The target is a calcineurin-like phosphoesterase domain-containing protein from Bacteroidota.

Target sequence: MPFTILHLSDLHGNTNFLTQWEGNTLRPDVTVLTGDITHFGEEKEAKETLDALRTLFPNILALHGNCDKSGAEQFLISQNISLHRRFHVLNEIVFLGVGGSLPCPGKTPTEYSEKDFEAWLTETYENAGKPGKFVLVTHQPPYGTSTDKAMKLIHTGSRAIREFVEHTQPLLCLCGHIHESVATDRIGKTILINPGPFRQGHFAYITLNNDEQIDIILK

Starting minibinder sequence: DEDAAEILAKAEAAVAEIFAAFGDFGGVEVEPLDPDDPYRLRAYVPATGRTWIFDAKEMRLWFDEQ

Predicted complex (target, then binder):
């Protein structure tokens, strides 16, 4: 049976496009949220957003973005859905990742260094048993692809995340953060996806087929 | 051939456009960093106190706090 992933990102507390989903026949096996679930929100805002999503998508894995405050991050942990420095296994596929972003020009609640990303990804990958097949989930994109461009000119992604992808070659790298970089790309065999902000109706629908074929609908 | 004032004005506009992709930042001030290289610039955001180095020839921008 194919395994299906709905990839949403950068909701910033806005789930208005769910009303347009009601006519959609797509029913994913898992929904992965790649950060900025809230806009400078805490537990309450995270809960409200997740409650709305769960009316259609009962199986959620998530991590916080840079616009999610610590209460929002703690809420994801309390729901046992956080991928930040954690791994989950679904359908024999490991999901693991890191939340937050590199420093932004306007200060945001949850920003980390390249050294943090390097240490945490290494630690989490090892704790998961150095899986041969896995899905990497981040908010910050890897450096130097179509997923991390500002103004289509300047790469703003993480070098630590890029190096991790180069060395470990996950099946997918699901990311977000850079709203204008609605794209797919590759690092080696790894397919990278930035779906764009769900608050603007963007999403990706991913099908992992039995023959290692990966089909992506990017809307 | 560009002079230093023209390089500076173009760099400030470019950095401001790049930063706008990350949301409201309150403005940026760009100034020369290296007297021997007019393309090497410091970009400062007063609202947050954060600084980047911008290489306007190579179009590279990185956070200046290591």
């Amino acid at each position: 049976m194919p395994f299906t992933i709905l990839h949403l990102s950068d909701l910033h507390g806005n789930t208005n496009f769910l009303t347009q989903w009601e006519g959609n026949t797509l029913r994913p096996d898992v929904t992965v949220l790649t950060g900025d679930i809230t806009h400078f929100g805490e537990e309450k805002e995270a809960k409200e957003t997740l409650d709305a999503l769960r009316t259609l998508f009962p199986n959620i894995l998530a991590l916080h973005g840079n616009c999610d405050k610590s209460g929002a991050e703690q809420f994801l942990i309390s729901q046992n859905i956080s991928l930040h420095r954690r791994f989950h296994v679904l359908n024999e596929i490991v999901f693991l990742g890191v939340g937050g972003s590199l420093p932004c020009p306007g200060k945001t609640p949850t920003e980390y260094s390249e050294k943090d990303f390097e240490a945490w990804l290494t630690e989490t990958y090892e704790n998961a048993g150095k899986p041969g097949k896995f899905v990497l989930v981040t908010h910050q994109p890897p450096y130097g692809t179509s997923t991390d461009k500002a103004m289509k000119l300047i790469h703003t992604g993480s070098r630590a995340i890029r190096e991790f992808v180069e060395h470990t070659q996950p099946l997918l790298c699901l990311c977000g953060h850079i709203h204008e970089s609605v794209a797919t790309d590759r690092i080696g065999k790894t397919i990278l996806i930035n779906p764009g902000p769900f608050r603007q109706g963007h999403f990706a629908y991913i099908t992992l087929n039995n023959d290692e074929q990966i089909d992506i609908i990017l809307k | 051939d560009e002079d230093a004032a023209e390089i500076l004005a173009k760099a400030e506009a470019a950095v401001a456009e790049i930063f706008a992709a990350f949301g409201d930042f309150g403005g940026v001030e760009v100034e020369p960093l290296d007297p021997d290289d007019p393309y090497r610039l410091r970009a400062y955001v007063p609202a947050t106190g954060r600084t980047w180095i911008f290489d306007a020839k190579e179009m590279r921008l990185w956070f200046d706090e290591q």

All structures and effects described here are computed predictions, and none has been confirmed by experiment.

## Position 52

What happens on swapping the binder's tryptophan 52 to phenylalanine? Trp52, on strand 3, rests against the target's loop residues Cys104 and Pro105.

Result: The mutant is predicted to bind more tightly and becomes the reference. Phe52 keeps those contacts and adds the target's Pro103, so the smaller ring may fit this loop better. Elsewhere, binder Phe54 meets target Ile154 and binder Met59 forms a backbone hydrogen bond with target His155, though binder Phe22 loses Thr156 and Ile178.

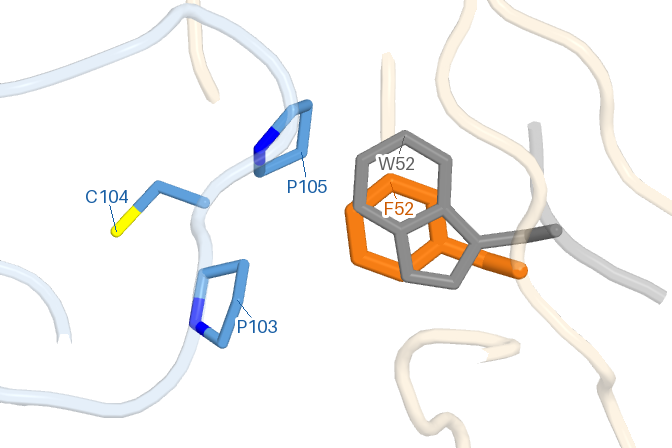
Tryptophan 52 to phenylalanine beside Pro103, Cys104 and Pro105, with the old side chain gray, the new one orange and target residues blue. Here and below, any dashes link polar atoms that lie close in one sampled model; the discussion ignores those that don't recur across predictions.

## Position 54

What about phenylalanine 54 to isoleucine? In the reference, this strand 3 ring leans on the target's Ile154.

Result: Predicted binding is much tighter, and this mutant, carrying both swaps, becomes the reference. Ile54 only grazes Ile154, but binder Phe22 gains the target's Cys104, Thr156 and Ile178, while binder Glu17 and Ile18 lose Met151. The benefit is probably indirect, with less bulk letting Phe22 settle against the target.

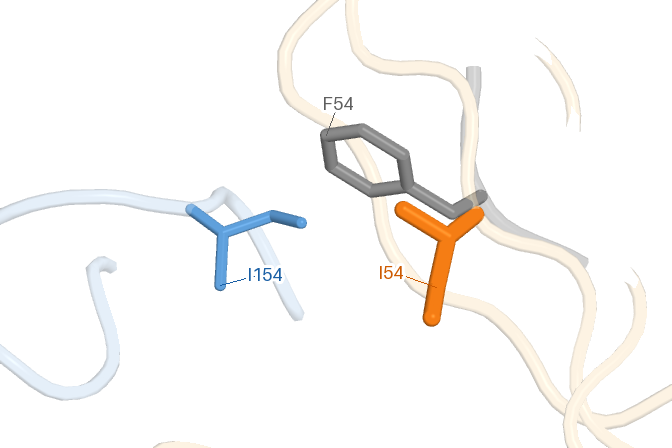
Phenylalanine 54 to isoleucine beside target Ile154.

## Position 18

How does isoleucine 18 to valine fare? Ile18, in the binder's helix 1, contacts the target's Ile154.

Result: The mutant is predicted to bind more weakly, so the reference stays. Val18 touches the target's Ala150, Met151 and Ile154, but binder Phe22 loses Ala150, Thr156 and Ile178. The shorter side chain may shift the helix at Phe22's expense.

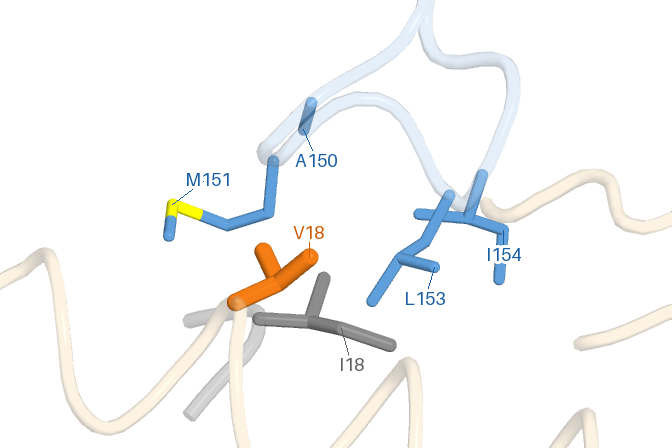
Isoleucine 18 to valine near target Ala150, Met151, Leu153 and Ile154.

## Position 59

What does methionine 59 to leucine do? Met59, on strand 4, lies against the target's Leu153 and Ile154 and bonds backbone to backbone with His155.

Result: Predicted binding is about the same, and the swap is not kept. Leu59 preserves all these contacts, although binder Ala21 loses target Met151. Either hydrophobic side chain seems to serve, and the hydrogen bond needs only the main chain.

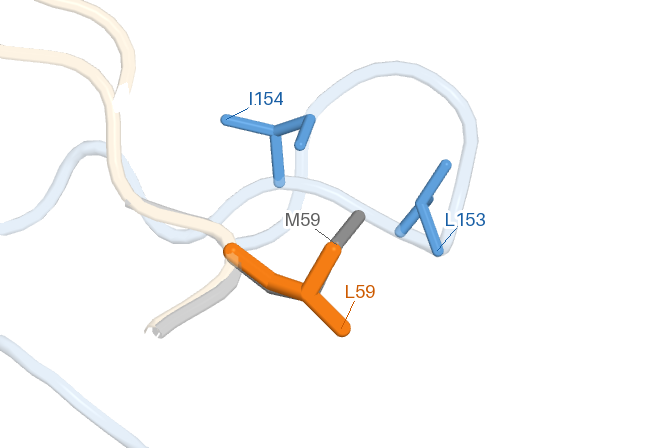
Methionine 59 to leucine beside target Leu153 and Ile154.

## Position 24

What follows from aspartate 24 to tyrosine? Asp24, in a binder loop, just brushes the target's Gly106.

Result: The mutant is expected to bind about as tightly as the reference, which stays. Tyr24 rests on the target's Pro105 and Gly106, but binder Phe22 loses Cys104 and binder Phe25 loses Pro105. The gains and losses may cancel.

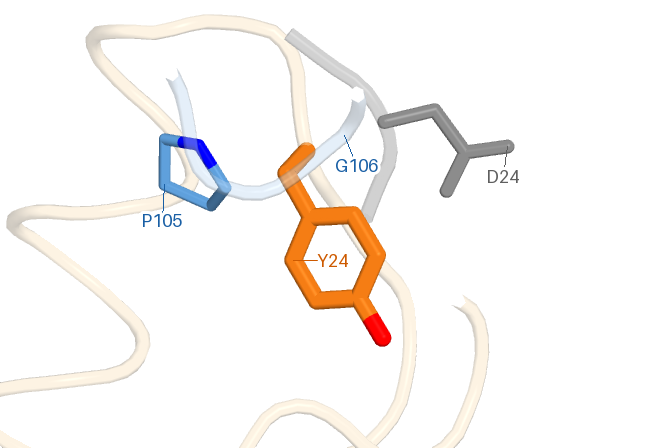
Aspartate 24 to tyrosine beside target Pro105 and Gly106.

## Position 65

What is the effect of glutamate 65 to leucine? Glu65, near the binder's C-terminus, makes only glancing contact with the target's Ser113.

Result: The mutant is predicted to bind much more weakly and is dropped. Leu65 has no lasting contact with the target. The contacts do not explain so large a loss, though this position may prefer a polar or acidic group.

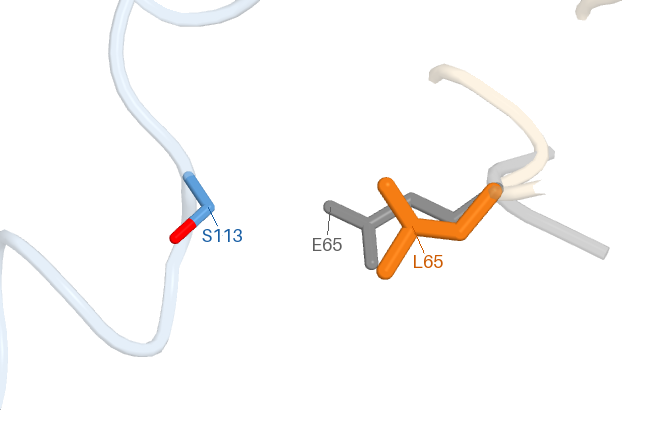
Glutamate 65 to leucine near target Ser113.

## Position 18 again

How does the binder respond to isoleucine 18 to proline? The reference's Ile18 sits against the target's Ile154.

Result: Predicted binding is far weaker, and the mutant is set aside. It cannot be placed reliably on the target. Proline lacks the amide hydrogen that a helix uses for bonding, so it probably distorts the helix carrying binder Phe22.

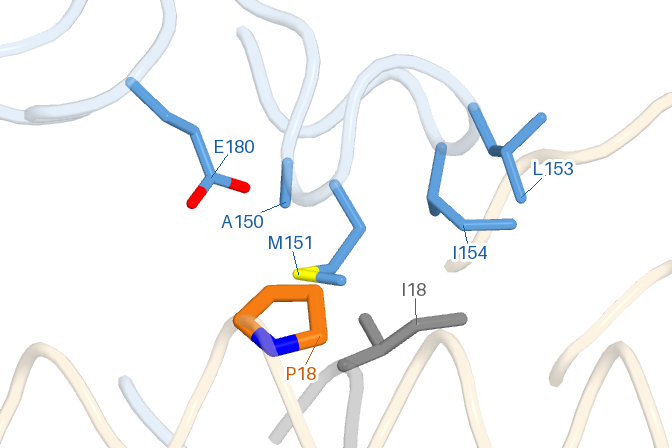
Isoleucine 18 to proline near target Ala150, Met151, Leu153, Ile154 and Glu180.

## Position 52 again

What comes of phenylalanine 52 to lysine? The binder's Phe52 covers the target's Pro103, Cys104 and Pro105.

Result: This mutant is predicted to bind much more weakly and is discarded. Its position on the target is uncertain. Both tryptophan and phenylalanine offer this nonpolar stretch a flat ring, which a flexible, charged lysine probably cannot replace.

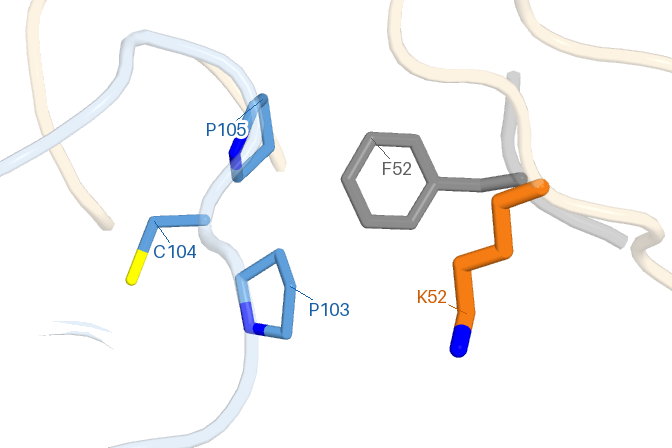
Phenylalanine 52 to lysine, laid onto the reference's pose beside target Pro103, Cys104 and Pro105.

## Position 45

What about valine 45 to arginine? Val45, on the binder's strand 2, touches the target's Pro105.

Result: Far weaker binding is predicted, so the reference stands. No dependable binding arrangement emerges. A long, charged side chain would likely crowd the hydrophobic binder residues gathered around Pro105.

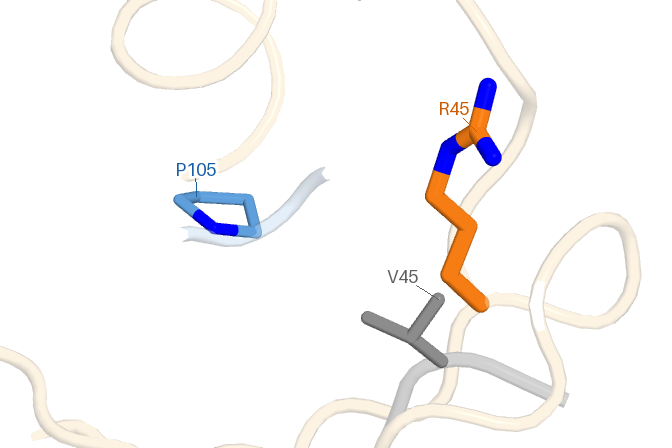
Valine 45 to arginine beside target Pro105.

## Position 58

What happens with glutamate 58 to glutamine? Glu58, in a binder loop, lightly touches the target's Tyr143, His155 and Arg159.

Result: Predicted binding is essentially unchanged, and the reference stays. Gln58 keeps the same faint contacts. Since glutamine is similar in length but neutral, the negative charge appears dispensable, even near Arg159.

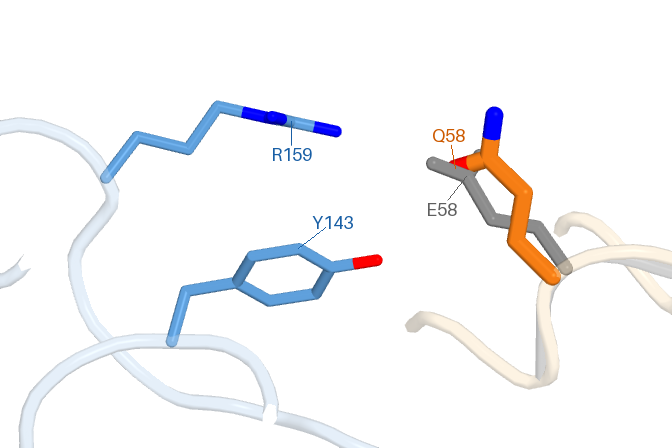
Glutamate 58 to glutamine near target Tyr143 and Arg159.

## Position 61

How does leucine 61 to asparagine fare? Leu61, on strand 4, nestles against the target's Ile154 and Thr156 and shares a backbone hydrogen bond with His155.

Result: The mutant is predicted to bind much more weakly and is not kept. It has no well-defined placement on the target. Asparagine could in principle make the same backbone bond, so the likelier cause is a polar amide replacing hydrophobic packing.

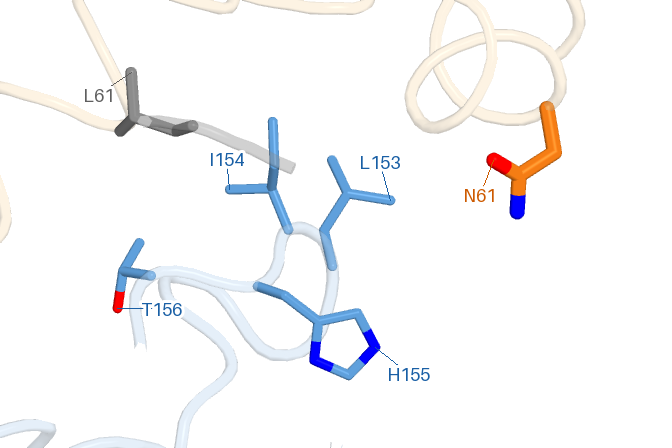
Leucine 61 to asparagine, laid onto the reference's pose beside target Leu153, Ile154, His155 and Thr156.

## Position 50

What does arginine 50 to serine do? Arg50, on strand 3, hydrogen bonds to the backbone of the target's Cys104, lies along Lys107 and forms a salt bridge with Glu111.

Result: Predicted binding is much weaker, and the reference holds. How the mutant would sit on the target is unclear. Serine is short and uncharged, so it probably cannot replace any of arginine's interactions; which matters most is not resolved.

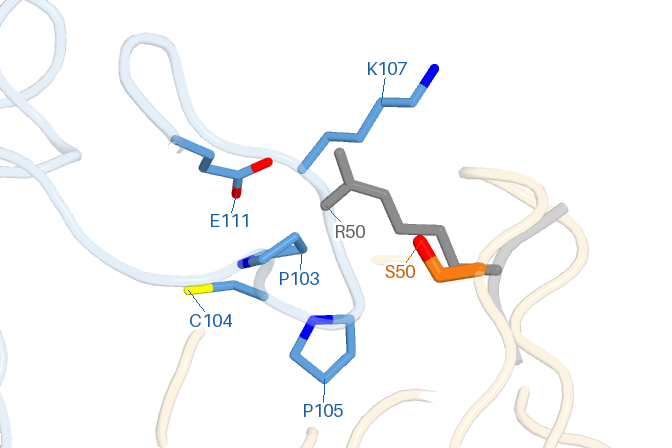
Arginine 50 to serine, laid onto the reference's pose near target Cys104, Lys107 and Glu111.

## Position 22

What follows from phenylalanine 22 to alanine? Phe22, in helix 1, reaches the target's Cys104, Pro105, Ala150, Thr156, His177 and Ile178.

Result: The mutant is predicted to bind far more weakly and is dropped. Ala22 makes no consistent target contact, and binder Val45 loses Pro105. New contacts from binder Ala14, Ile18 and Phe25 do not compensate. The ring likely fills a space between target loops that a methyl group leaves empty.

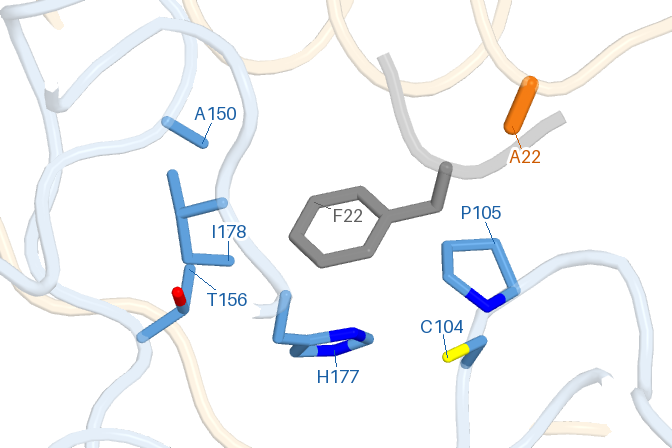
Phenylalanine 22 to alanine among target Cys104, Pro105, Ala150, Thr156, His177 and Ile178.

## Position 65 again

What is the effect of glutamate 65 to aspartate? The binder's Glu65 only skims the target's Ser113.

Result: Predicted binding hardly changes, and the reference is retained. Like leucine, Asp65 has no stable target contact, so touching Ser113 seems unimportant. The difference between these swaps may lie in keeping a polar, acidic group.

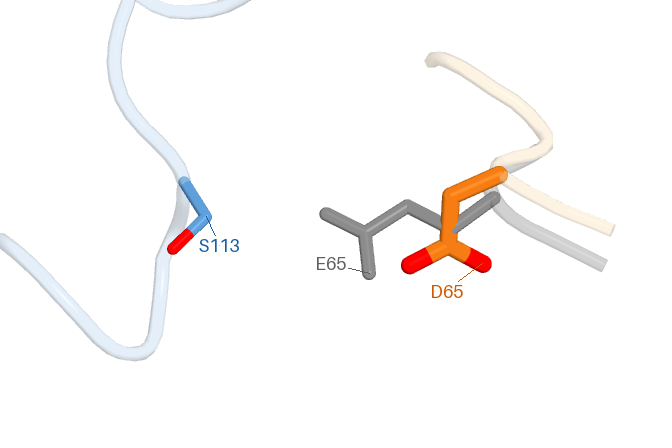
Glutamate 65 to aspartate near target Ser113.

## Position 58 again

What comes of glutamate 58 to aspartate? The binder's Glu58 sits at the fringe of the target's Tyr143, His155 and Arg159.

Result: Much weaker binding is predicted, and the swap is set aside. Asp58 still brushes Tyr143 and His155 but no longer Arg159, and binder Phe22 loses target Thr156. As glutamine is tolerated, length may matter more than charge, though these small contact changes hardly explain so large a drop.

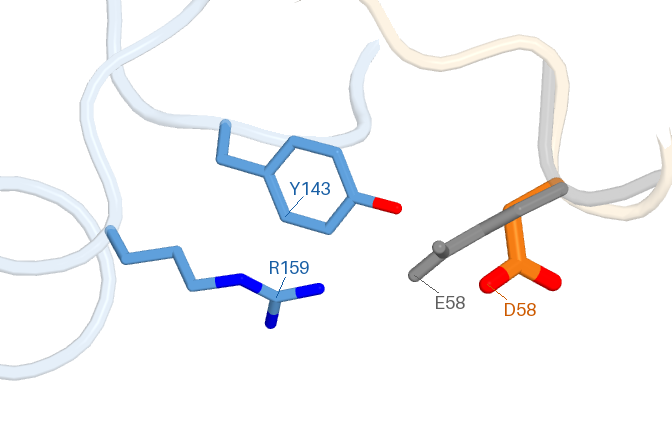
Glutamate 58 to aspartate near target Tyr143 and Arg159.

## Position 22 again

How does the binder respond to phenylalanine 22 to threonine? Phe22 spans the target's Cys104 and Pro105 as well as Ala150, Thr156, His177 and Ile178.

Result: This mutant is predicted to bind much more weakly, leaving the reference in place. Thr22 holds no lasting target contact, and binder Val45 again loses Pro105. Like alanine, threonine seems too small to bridge these loops.

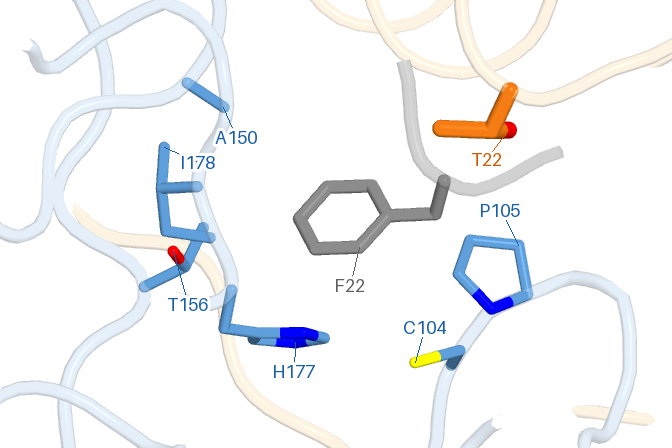
Phenylalanine 22 to threonine among target Cys104, Pro105, Ala150, Thr156, His177 and Ile178.

## What does this target want from a binder?

The best design carries tryptophan 52 to phenylalanine and phenylalanine 54 to isoleucine. It is predicted to bind much more tightly than the starting design, with a confidently modelled interface.

Final sequence: DEDAAEILAKAEAAVAEIFAAFGDFGGVEVEPLDPDDPYRLRAYVPATGRTFIIDAKEMRLWFDEQ

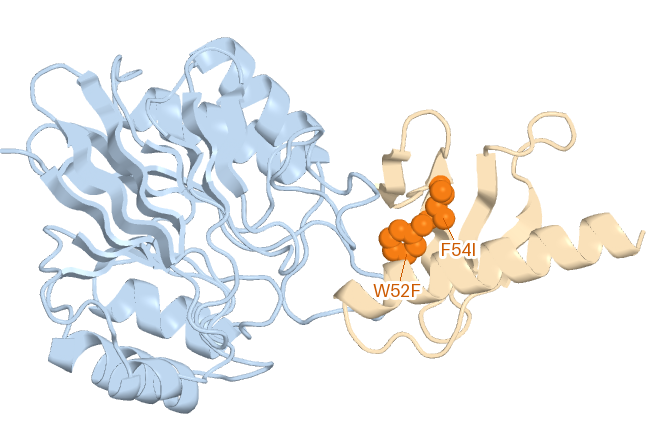
The final complex, with the target pale blue, the binder pale orange and the side chains changed from the start as orange spheres.

The predictions favor hydrophobic cover for two target loop segments, Pro103 to Pro105 and Ala150 to Thr156, with the binder's large Phe22 ring bridging them. Against the first, they favor binder Phe52 and Val45, with Arg50 reaching the target's Cys104 backbone and Glu111. Against the second, they favor binder Ile18, Leu61 and methionine or leucine at 59, with backbone bonds from 59 and 61 to the target's His155. At binder position 54, isoleucine is preferred to phenylalanine, apparently because it lets Phe22 seat more fully.

At the binder's edges, the predictions accept glutamate or glutamine at 58 and either acid at 65, but disfavor aspartate at 58 and leucine at 65. They also argue against shrinking Phe22 or Arg50, putting valine or proline at 18, and placing charged or polar side chains at 45, 52 or 61.